User: The target is an AraC-family transcriptional regulator from Actinomycetes, possibly just one domain. Its site mixes greasy side chains with charged ones, so how can a nanobody cover the first without stranding the second away from water?

Target: MWRQETGITPHQWLLTARINHARELLEVTDLGIEQIAAQSGLGTSTNLRARFRDTLGTTPSAYRRTFQETTMAGPQTRQK

Starting nanobody: QVQLVESGGGLVQPGGSLRLSCAASGSTSSISPMGWYRQAPGEQRESVASMLSNGKTYYADSVKGRFTISRDNAKNTVALQMNSLKPEDTAVYYCHALERGGILRNYYWGQGTQVTVSS

Predicted structure:
Amino acid sequence: MWRQETGITPHQWLLTARINHARELLEVTDLGIEQIAAQSGLGTSTNLRARFRDTLGTTPSAYRRTFQETTMAGPQTRQK
Amino acid sequence: QVQLVESGGGLVQPGGSLRLSCAASGSTSSISPMGWYRQAPGEQRESVASMLSNGKTYYADSVKGRFTISRDNAKNTVALQMNSLKPEDTAVYYCHALERGGILRNYYWGQGTQVTVSS
């Protein structure tokens, strides 16, 4: 099956899904990095960081910080 | 473009219940996750409850066992059932949603609905 569907294997699809789940937890929750690694199925913060580096070229903490800066720039986040 | 509209806020006595609803409209075919933040005066906003793209839920520790998030899949609507309300739950509650997938991920906020828990 996966040899017929070049580009994405079942293993890569599952890893992508877990990374996307971790991204969502970083974006929409206040969970710490260790909790996010566990809840996204990536196990440890060490593995989460490795997957983020390999896939996104950044760290989970830096990713969250950048996302929060984008959220604060949105129409509903202007501070007085 | 997606618009989020909250409803269901109001004044309630301690121990009471409220049900908040958030309806998403517009280009909603790929919005998920959805959830709720709250902000009390003088406080930072905090995540309350979220339903993620895979259907899993997250709750802040301060609301676990009292609040339940649910989703109407047919309407891209998320609800927050709030039971056993306490004065510290007083805040403006904001619905939020994120476009799932793709390179560009837009983040959407509602305008908020006030929840006041007071005698």
């Amino acid at each position: 099956m996966w040899r017929q569907e070049t580009g994405i294997t079942p293993h890569q699809w599952l890893l992508t899904a877990r990374i996307n789940h971790a991204r969502e937890l970083l974006e929409v929750t206040d969970l710490g990095i260790e909790q996010i690694a566990a809840q996204s199925g990536l196990g440890t913060s060490t593995n989460l960081r490795a997957r983020f580096r390999d896939t996104l070229g950044t760290t989970p903490s830096a990713y969250r910080r950048t996302f929060q800066e984008t959220t604060m720039a949105g129409p509903q986040t202007r501070q007085k | 473009q997606v618009q989020l509209v909250e409803s269901g806020g109001g004044l309630v006595q301690p121990g009471g219940s409220l049900r908040l609803s958030c309806a998403a409209s517009g280009s909603t075919s790929s919005i998920s996750p959805m959830g709720w933040y709250r902000q009390a005066p003088g406080e930072q906003r905090e995540s309350v409850a979220s339903m993620l793209s895979n259907g899993k839920t997250y709750y802040a520790d301060s609301v676990k066992g009292r609040f339940t998030i649910s989703r109407d899949n047919a309407k891209n609507t998320v609800a927050l059932q709030m039971n056993s309300l306490k004065p510290e739950d007083t805040a403006v509650y904001y619905c939020h949603a994120l476009e799932r997938g793709g390179i560009l991920r837009n983040y959407y906020w509602g305008q908020g609905t006030q929840v006041t828990v007071s005698s």

Reply: It has to balance nonpolar packing with polar partners. All structures and binding effects here are computed, not measured. Numbering is sequential along each chain, not by an antibody scheme. Each variant mutates the best nanobody design so far and is compared with it.

User: What about Ser32Ala, Asn54Trp and Lys56Phe? Ser32 in CDR1 has no steady contact. In CDR2, Asn54 hydrogen-bonds to target His21 and Lys56 rests against it.

Reply: Predicted binding is improved, and all three carry forward. Trp54 covers target His21, Glu24 and Leu25, Phe56 meets target Leu25, Leu31 and Gln39, and Ala32 grazes target Glu24. The rings probably help by burying the leucines.

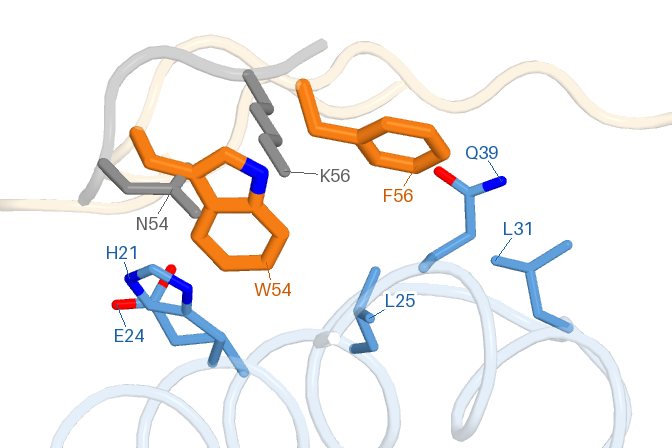
Asn54Trp and Lys56Phe near target His21, Glu24, Leu25, Leu31 and Gln39, with old side chains gray, new ones orange and target residues blue. Throughout, dashed lines are the polar contacts of just the one model drawn; the description keeps to bonds found in a majority of the models.

User: And Ser53Arg with Leu104Phe? Ser53 hydrogen-bonds to target Glu24 through side chain and backbone, while Leu104 in CDR3 has no lasting partner.

Reply: The pair is computed to be strongly unfavorable and is dropped. No reliable binding pose emerges, so contacts cannot explain it. Arginine may be too bulky here.

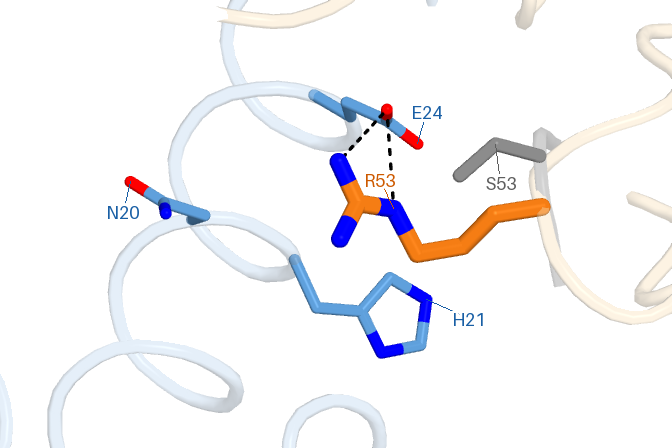
Ser53Arg with target Asn20, His21 and Glu24.

User: What if Trp54Asp and Phe56Arg replace the rings over target Leu25?

Reply: Predicted binding is reduced, so the rings stay. The nanobody shifts, Asp54 only brushes target His21, and Arg56 meets that histidine and hydrogen-bonds to the target's Gln39 backbone. Charged groups seem a poor cover for leucines.

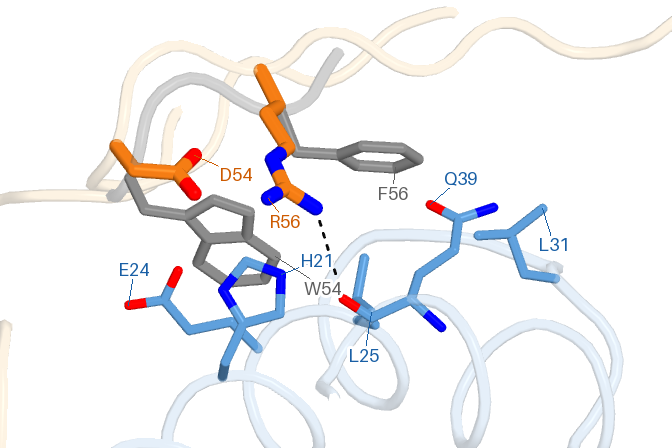
Phe56Arg and Trp54Asp with target His21, Glu24, Leu25, Leu31 and Gln39.

User: How about Leu52Phe and His96Trp? Leu52 touches target Glu24, Leu25 and Val28, and His96 in CDR3 also touches Val28.

Reply: This is computed to be favorable and becomes the best design so far. Phe52 adds target Thr29 to its contacts, Trp96 stays on target Val28, and binder Tyr107 gains a hydrogen bond to target Glu27. Fuller packing may outweigh the loss of binder Ser53's bonds to target Glu24.

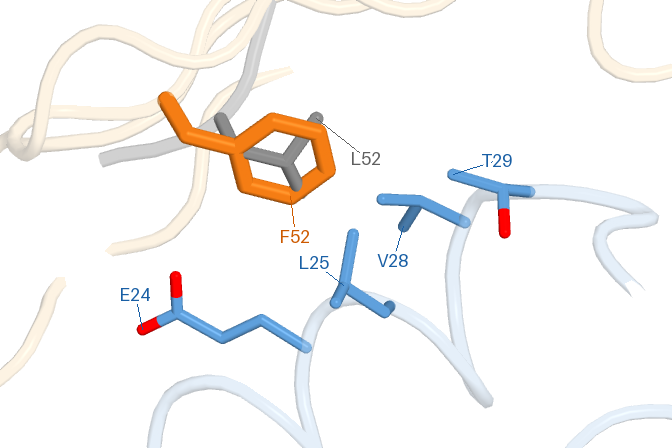
Leu52Phe with target Glu24, Leu25, Val28 and Thr29.

User: What do Ala32Ser and Pro33Ser do? Ala32 now has no steady contact, and Pro33 leans on target Glu24.

Reply: They improve predicted binding, and both are kept. Ser32 remains unengaged, but Ser33 hydrogen-bonds to target Glu24. A hydroxyl can satisfy that carboxylate as proline cannot, which is the likely benefit.

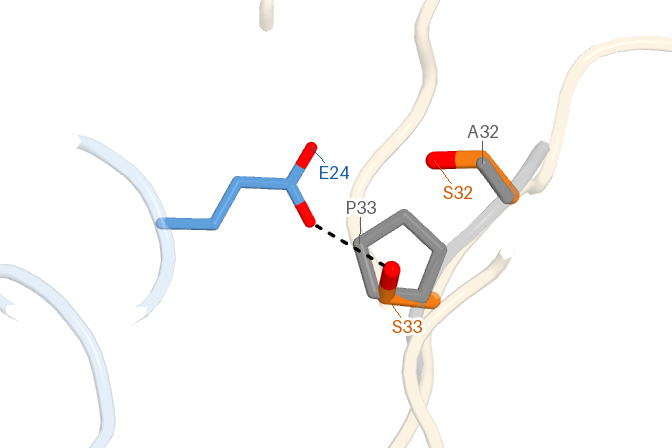
Pro33Ser and Ala32Ser with target Glu24.

User: Consider Trp54Thr and Trp96His. Trp54 spans target His21, Glu24 and Leu25, and Trp96 sits on target Val28.

Reply: Predicted binding is reduced, and both tryptophans stay. In a shifted pose, Thr54 touches only target His21, with a hydrogen bond, while His96 still meets Val28. Binder Arg100 loses its salt bridge to target Glu24. The smaller side chains probably bury less surface.

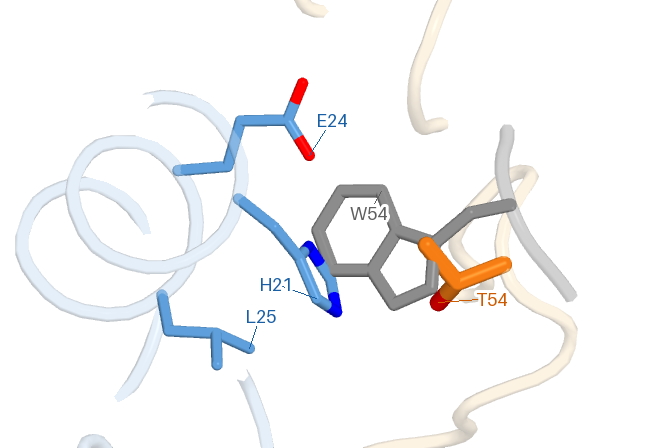
Trp54Thr with target His21, Glu24 and Leu25.

User: What about Ser50Thr and Tyr58Phe in CDR2? Ser50 hydrogen-bonds to the target's Val28 backbone. Tyr58 bonds to the target's Asp30 backbone and lies against Thr29 and Leu31.

Reply: The variant is computed to be unfavorable and is set aside. Thr50 scarcely reaches Val28, and Phe58 keeps the packing but has no hydroxyl. Losing both backbone bonds is the likely cost.

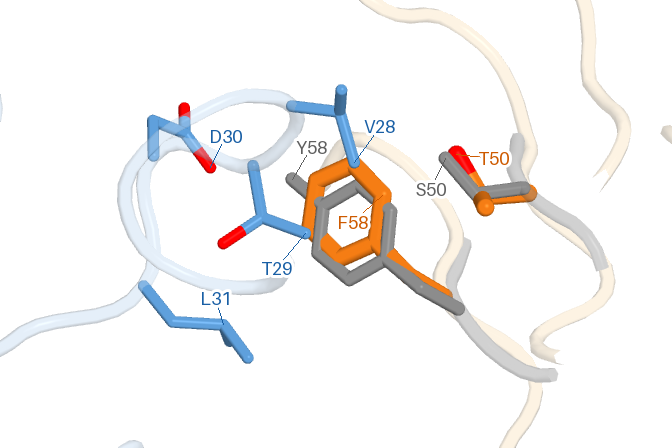
Tyr58Phe and Ser50Thr with target Val28, Thr29, Asp30 and Leu31.

User: And Trp54Ser, Phe56Tyr and Arg100Lys? The rings share target Leu25, and Arg100 in CDR3 pairs with target Glu24.

Reply: Together they reduce predicted binding and are discarded. The pose moves. Tyr56 keeps phenylalanine's contacts and adds target His21, but Ser54 reaches only that histidine and Lys100 finds no steady partner. The lost tryptophan packing and salt bridge may both matter.

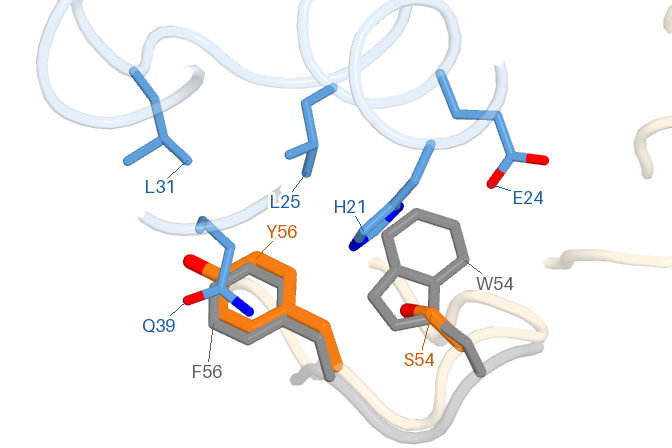
Phe56Tyr and Trp54Ser with target His21, Glu24, Leu25, Leu31 and Gln39.

User: Suppose Arg100Lys comes with Phe52Lys, replacing the Glu24 partner and the ring on target Glu24, Leu25, Val28 and Thr29?

Reply: Predicted binding is sharply reduced, and neither is kept. There is no trustworthy pose to inspect, but burying lysine's charge against leucine and valine would plausibly be costly.

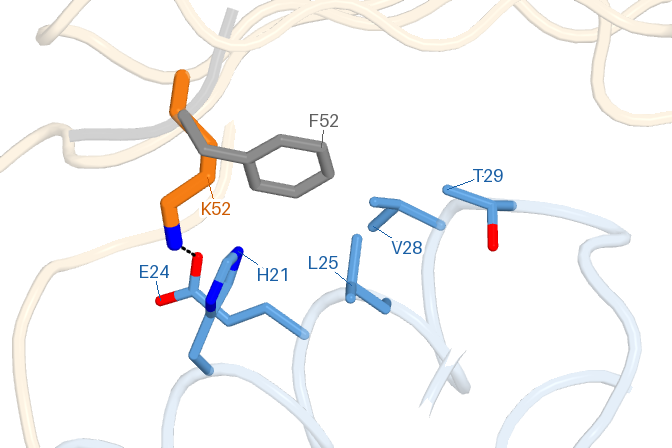
Phe52Lys with target His21, Glu24, Leu25, Val28 and Thr29.

User: What about Phe52Leu, at that same spot, with Arg105Lys? Arg105 in CDR3 salt-bridges to target Glu27 and lies against the like-charged target Arg23.

Reply: These are computed to be unfavorable, so the design stands. The pose shifts and Leu52 touches only target Leu25. Lys105 keeps the salt bridge, stays near Arg23 and hydrogen-bonds to target Tyr63. That suggests thinner packing at 52 is the larger cost.

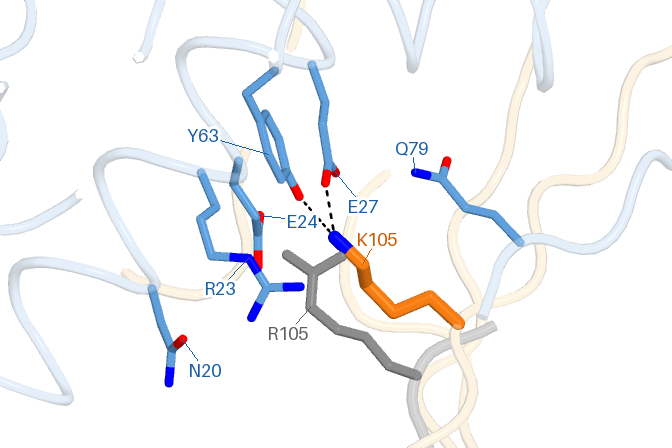
Arg105Lys with target Asn20, Arg23, Glu24, Glu27, Tyr63 and Gln79.

User: How do Ser50Asn, Phe52Ala and Tyr107Phe fare? Ser50 and Phe52 both meet target Val28. Tyr107 in CDR3 hydrogen-bonds to target Glu27 and also contacts Val28 and Phe67.

Reply: Predicted binding is greatly reduced, and none carries forward. In a shifted pose, Asn50 keeps the backbone bond, Ala52 touches only target Glu24, and Phe107 lies on target Phe67 and Thr70, without the Glu27 bond. Losing the ring at 52 and the hydroxyl at 107 probably both hurt.

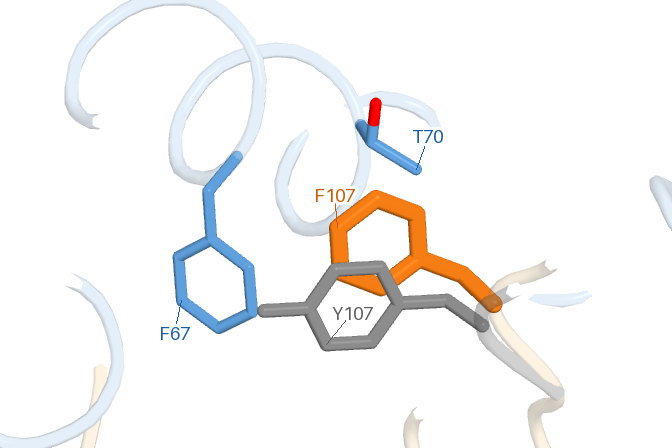
Tyr107Phe with target Phe67 and Thr70, the old binder laid onto the new pose.

User: And Trp54Thr with Arg105Tyr, changing the ring over target His21, Glu24 and Leu25 and the partner of target Glu27?

Reply: That is computed to be very unfavorable and is dropped. The nanobody moves, Thr54 again holds only His21, and Tyr105 rests on target Arg23. Removing the like-charge pairing apparently cannot repay the lost salt bridge and packing.

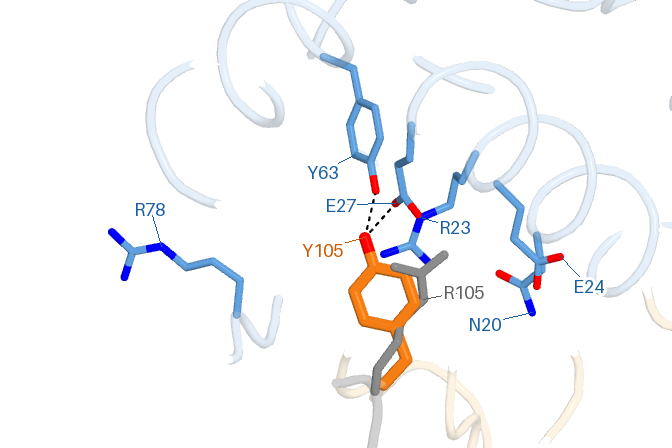
Arg105Tyr with target Asn20, Arg23, Glu24, Glu27, Tyr63 and Arg78.

User: What of Tyr58Trp and Tyr107Trp? These tyrosines hydrogen-bond to the target's Asp30 backbone and Glu27, respectively.

Reply: Predicted binding is much reduced, so the tyrosines remain. Each tryptophan keeps the old packing and extends it, Trp58 to target Asp30 and Trp107 to target Thr71. However, both hydrogen bonds vanish, as does binder Arg100's salt bridge. Extra bulk seems no substitute for well-placed polar groups.

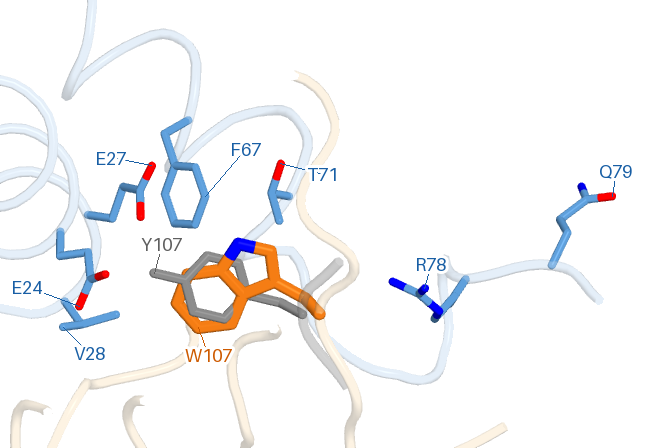
Tyr107Trp with target Glu24, Glu27, Val28, Phe67, Thr71, Arg78 and Gln79.

User: What happens with Trp54Ile and Phe56Gln, where the rings cover the target from His21 across Leu25 to Leu31 and Gln39?

Reply: The change is computed to be strongly unfavorable and is left behind. Ile54 has no steady contact, Gln56 just skims His21, and binder Ser50 and Tyr58 lose their bonds to the target backbone. Isoleucine is greasy too, so reach and shape probably matter at 54.

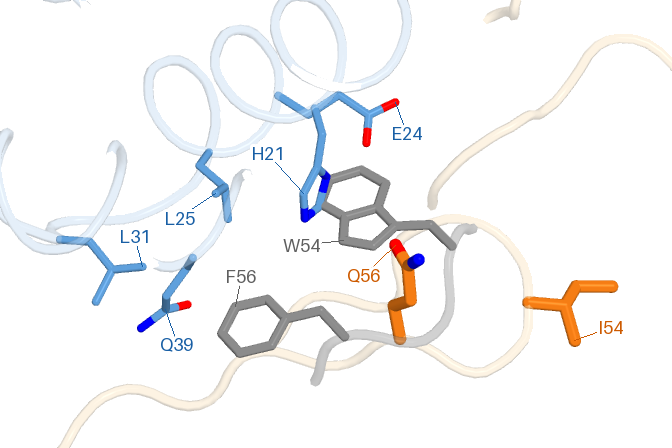
Phe56Gln and Trp54Ile with target His21, Glu24, Leu25, Leu31 and Gln39.

User: And Trp54Asp, Phe56Arg and Tyr107Lys, replacing those rings plus the one on target Glu27, Val28 and Phe67?

Reply: Predicted binding is heavily reduced, and all are discarded. No dependable pose appears, leaving only the inference that charges suit these partly nonpolar surfaces poorly.

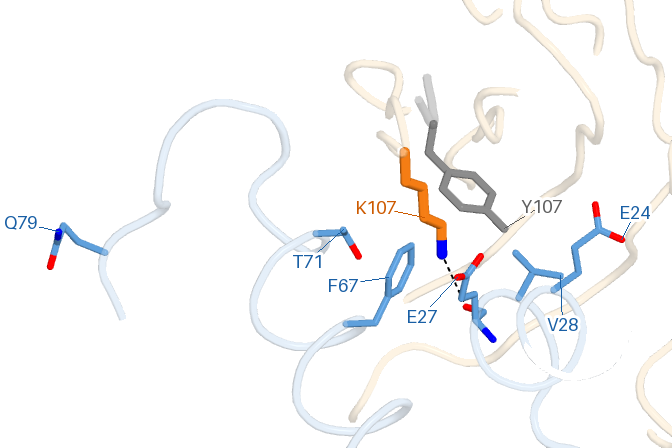
Tyr107Lys with target Glu24, Glu27, Val28, Phe67, Thr71 and Gln79.

User: How about Phe52Arg and Tyr107Ile? Both old rings touch target Val28, and Tyr107 bonds to target Glu27.

Reply: This pair is computed to be highly unfavorable and is not kept. Again the pose is too uncertain to read. As with lysine, a charge at 52 may be hard to bury, and isoleucine cannot hydrogen-bond to Glu27.

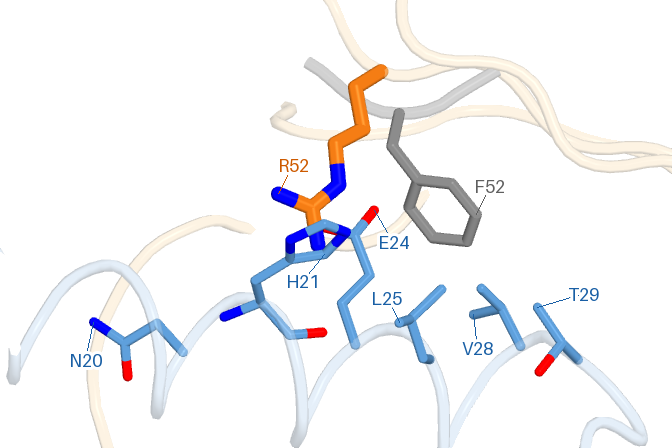
Phe52Arg with target Asn20, His21, Glu24, Leu25, Val28 and Thr29.

User: What about Tyr58Val, Leu98Gly and Arg105Leu? Tyr58 holds the target's Thr29 to Leu31 loop, Leu98 in CDR3 touches target Glu24, and Arg105 pairs with target Glu27.

Reply: They greatly reduce predicted binding and are dropped. Val58 still meets Thr29 and Leu31 but loses the backbone bond, Gly98 has no steady contact, and Leu105 lies against Glu24 with no salt bridge. Any of these losses could contribute.

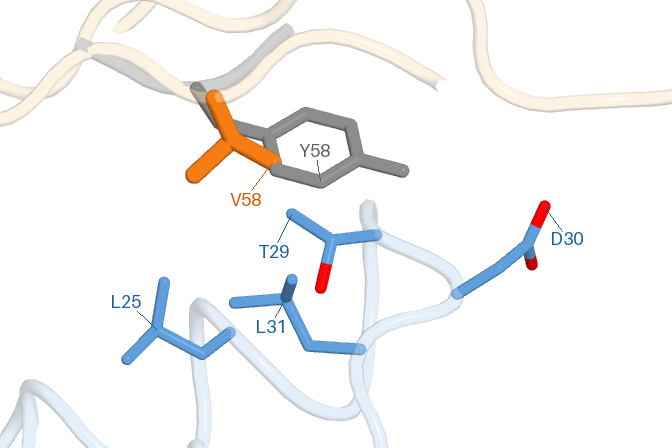
Tyr58Val with target Leu25, Thr29, Asp30 and Leu31.

User: And Arg105Leu with Tyr107Leu, where both old side chains bond to target Glu27?

Reply: Predicted binding is far reduced, so both originals stay. The pose shifts, putting Leu105 on target Arg23 and Leu107 on target Phe67 and Thr71. Binder Tyr37 gains a bond to the Glu27 backbone, but the carboxylate loses both partners, probably the main penalty.

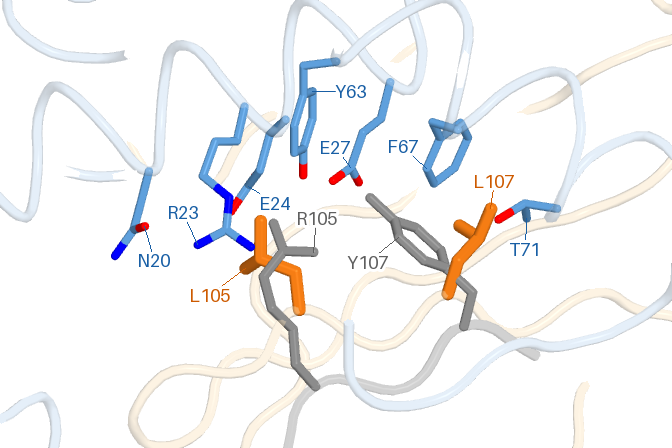
Arg105Leu and Tyr107Leu with target Asn20, Arg23, Glu24, Glu27, Tyr63, Phe67 and Thr71.

User: What about Trp54Asp with Trp96His, replacing the tryptophans on target His21, Glu24 and Leu25 and on target Val28?

Reply: The variant is computed to be strongly unfavorable and is set aside. In a shifted pose, Asp54 only hydrogen-bonds to His21, His96 stays on Val28, and binder Tyr107 leaves target Glu27. The otherwise identical Thr54 variant suffers less, perhaps because aspartate is repelled by Glu24.

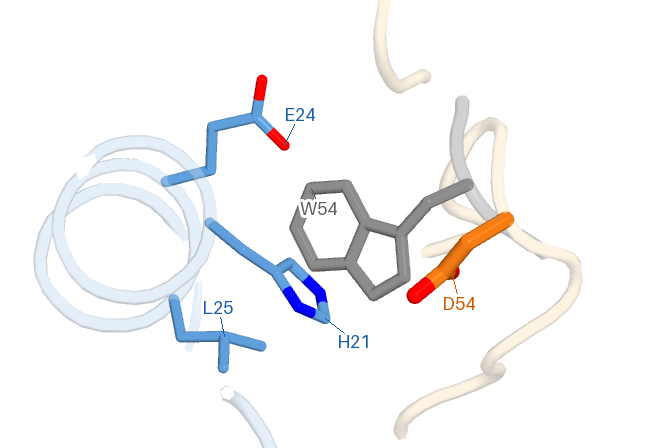
Trp54Asp with target His21, Glu24 and Leu25.

User: Which design is best overall, and what does this target want?

Reply: The best carries Pro33Ser, Leu52Phe, Asn54Trp, Lys56Phe and His96Trp, with position 32 back to serine. Its predicted binding is greatly improved over the start, though the modelled interface is only moderately certain.

Final nanobody: QVQLVESGGGLVQPGGSLRLSCAASGSTSSISSMGWYRQAPGEQRESVASMFSWGFTYYADSVKGRFTISRDNAKNTVALQMNSLKPEDTAVYYCWALERGGILRNYYWGQGTQVTVSS

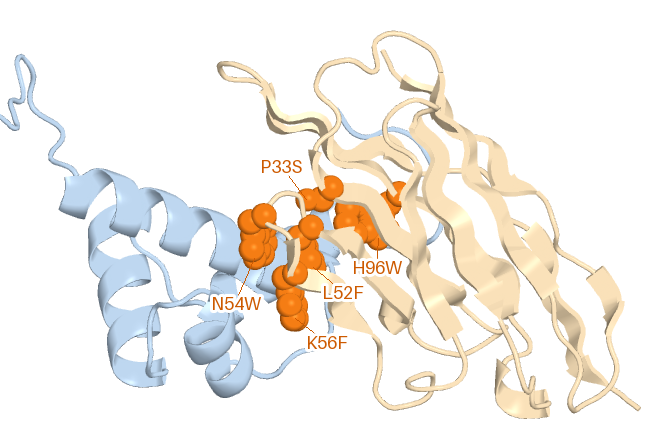
The final complex, with the target pale blue, the binder pale orange and side chains that differ from the start as orange spheres.

Every variant combines mutations, so individual roles are largely inferred. The predictions favor aromatic cover for target Leu25, Val28 and Leu31, supplied by binder Phe52, Trp54, Phe56 and Trp96. Around it, they favor specific polar partners: binder Ser33 and Arg100 for target Glu24, a positive charge at 105 and Tyr107 for target Glu27, and the hydroxyls of binder Ser50 and Tyr58 for the target's Val28 and Asp30 backbone.

They argue against small or charged side chains at binder positions 52 and 54, giving up the ring at 56, and trading the tyrosines' hydroxyls or the salt bridge at 105 for nonpolar bulk.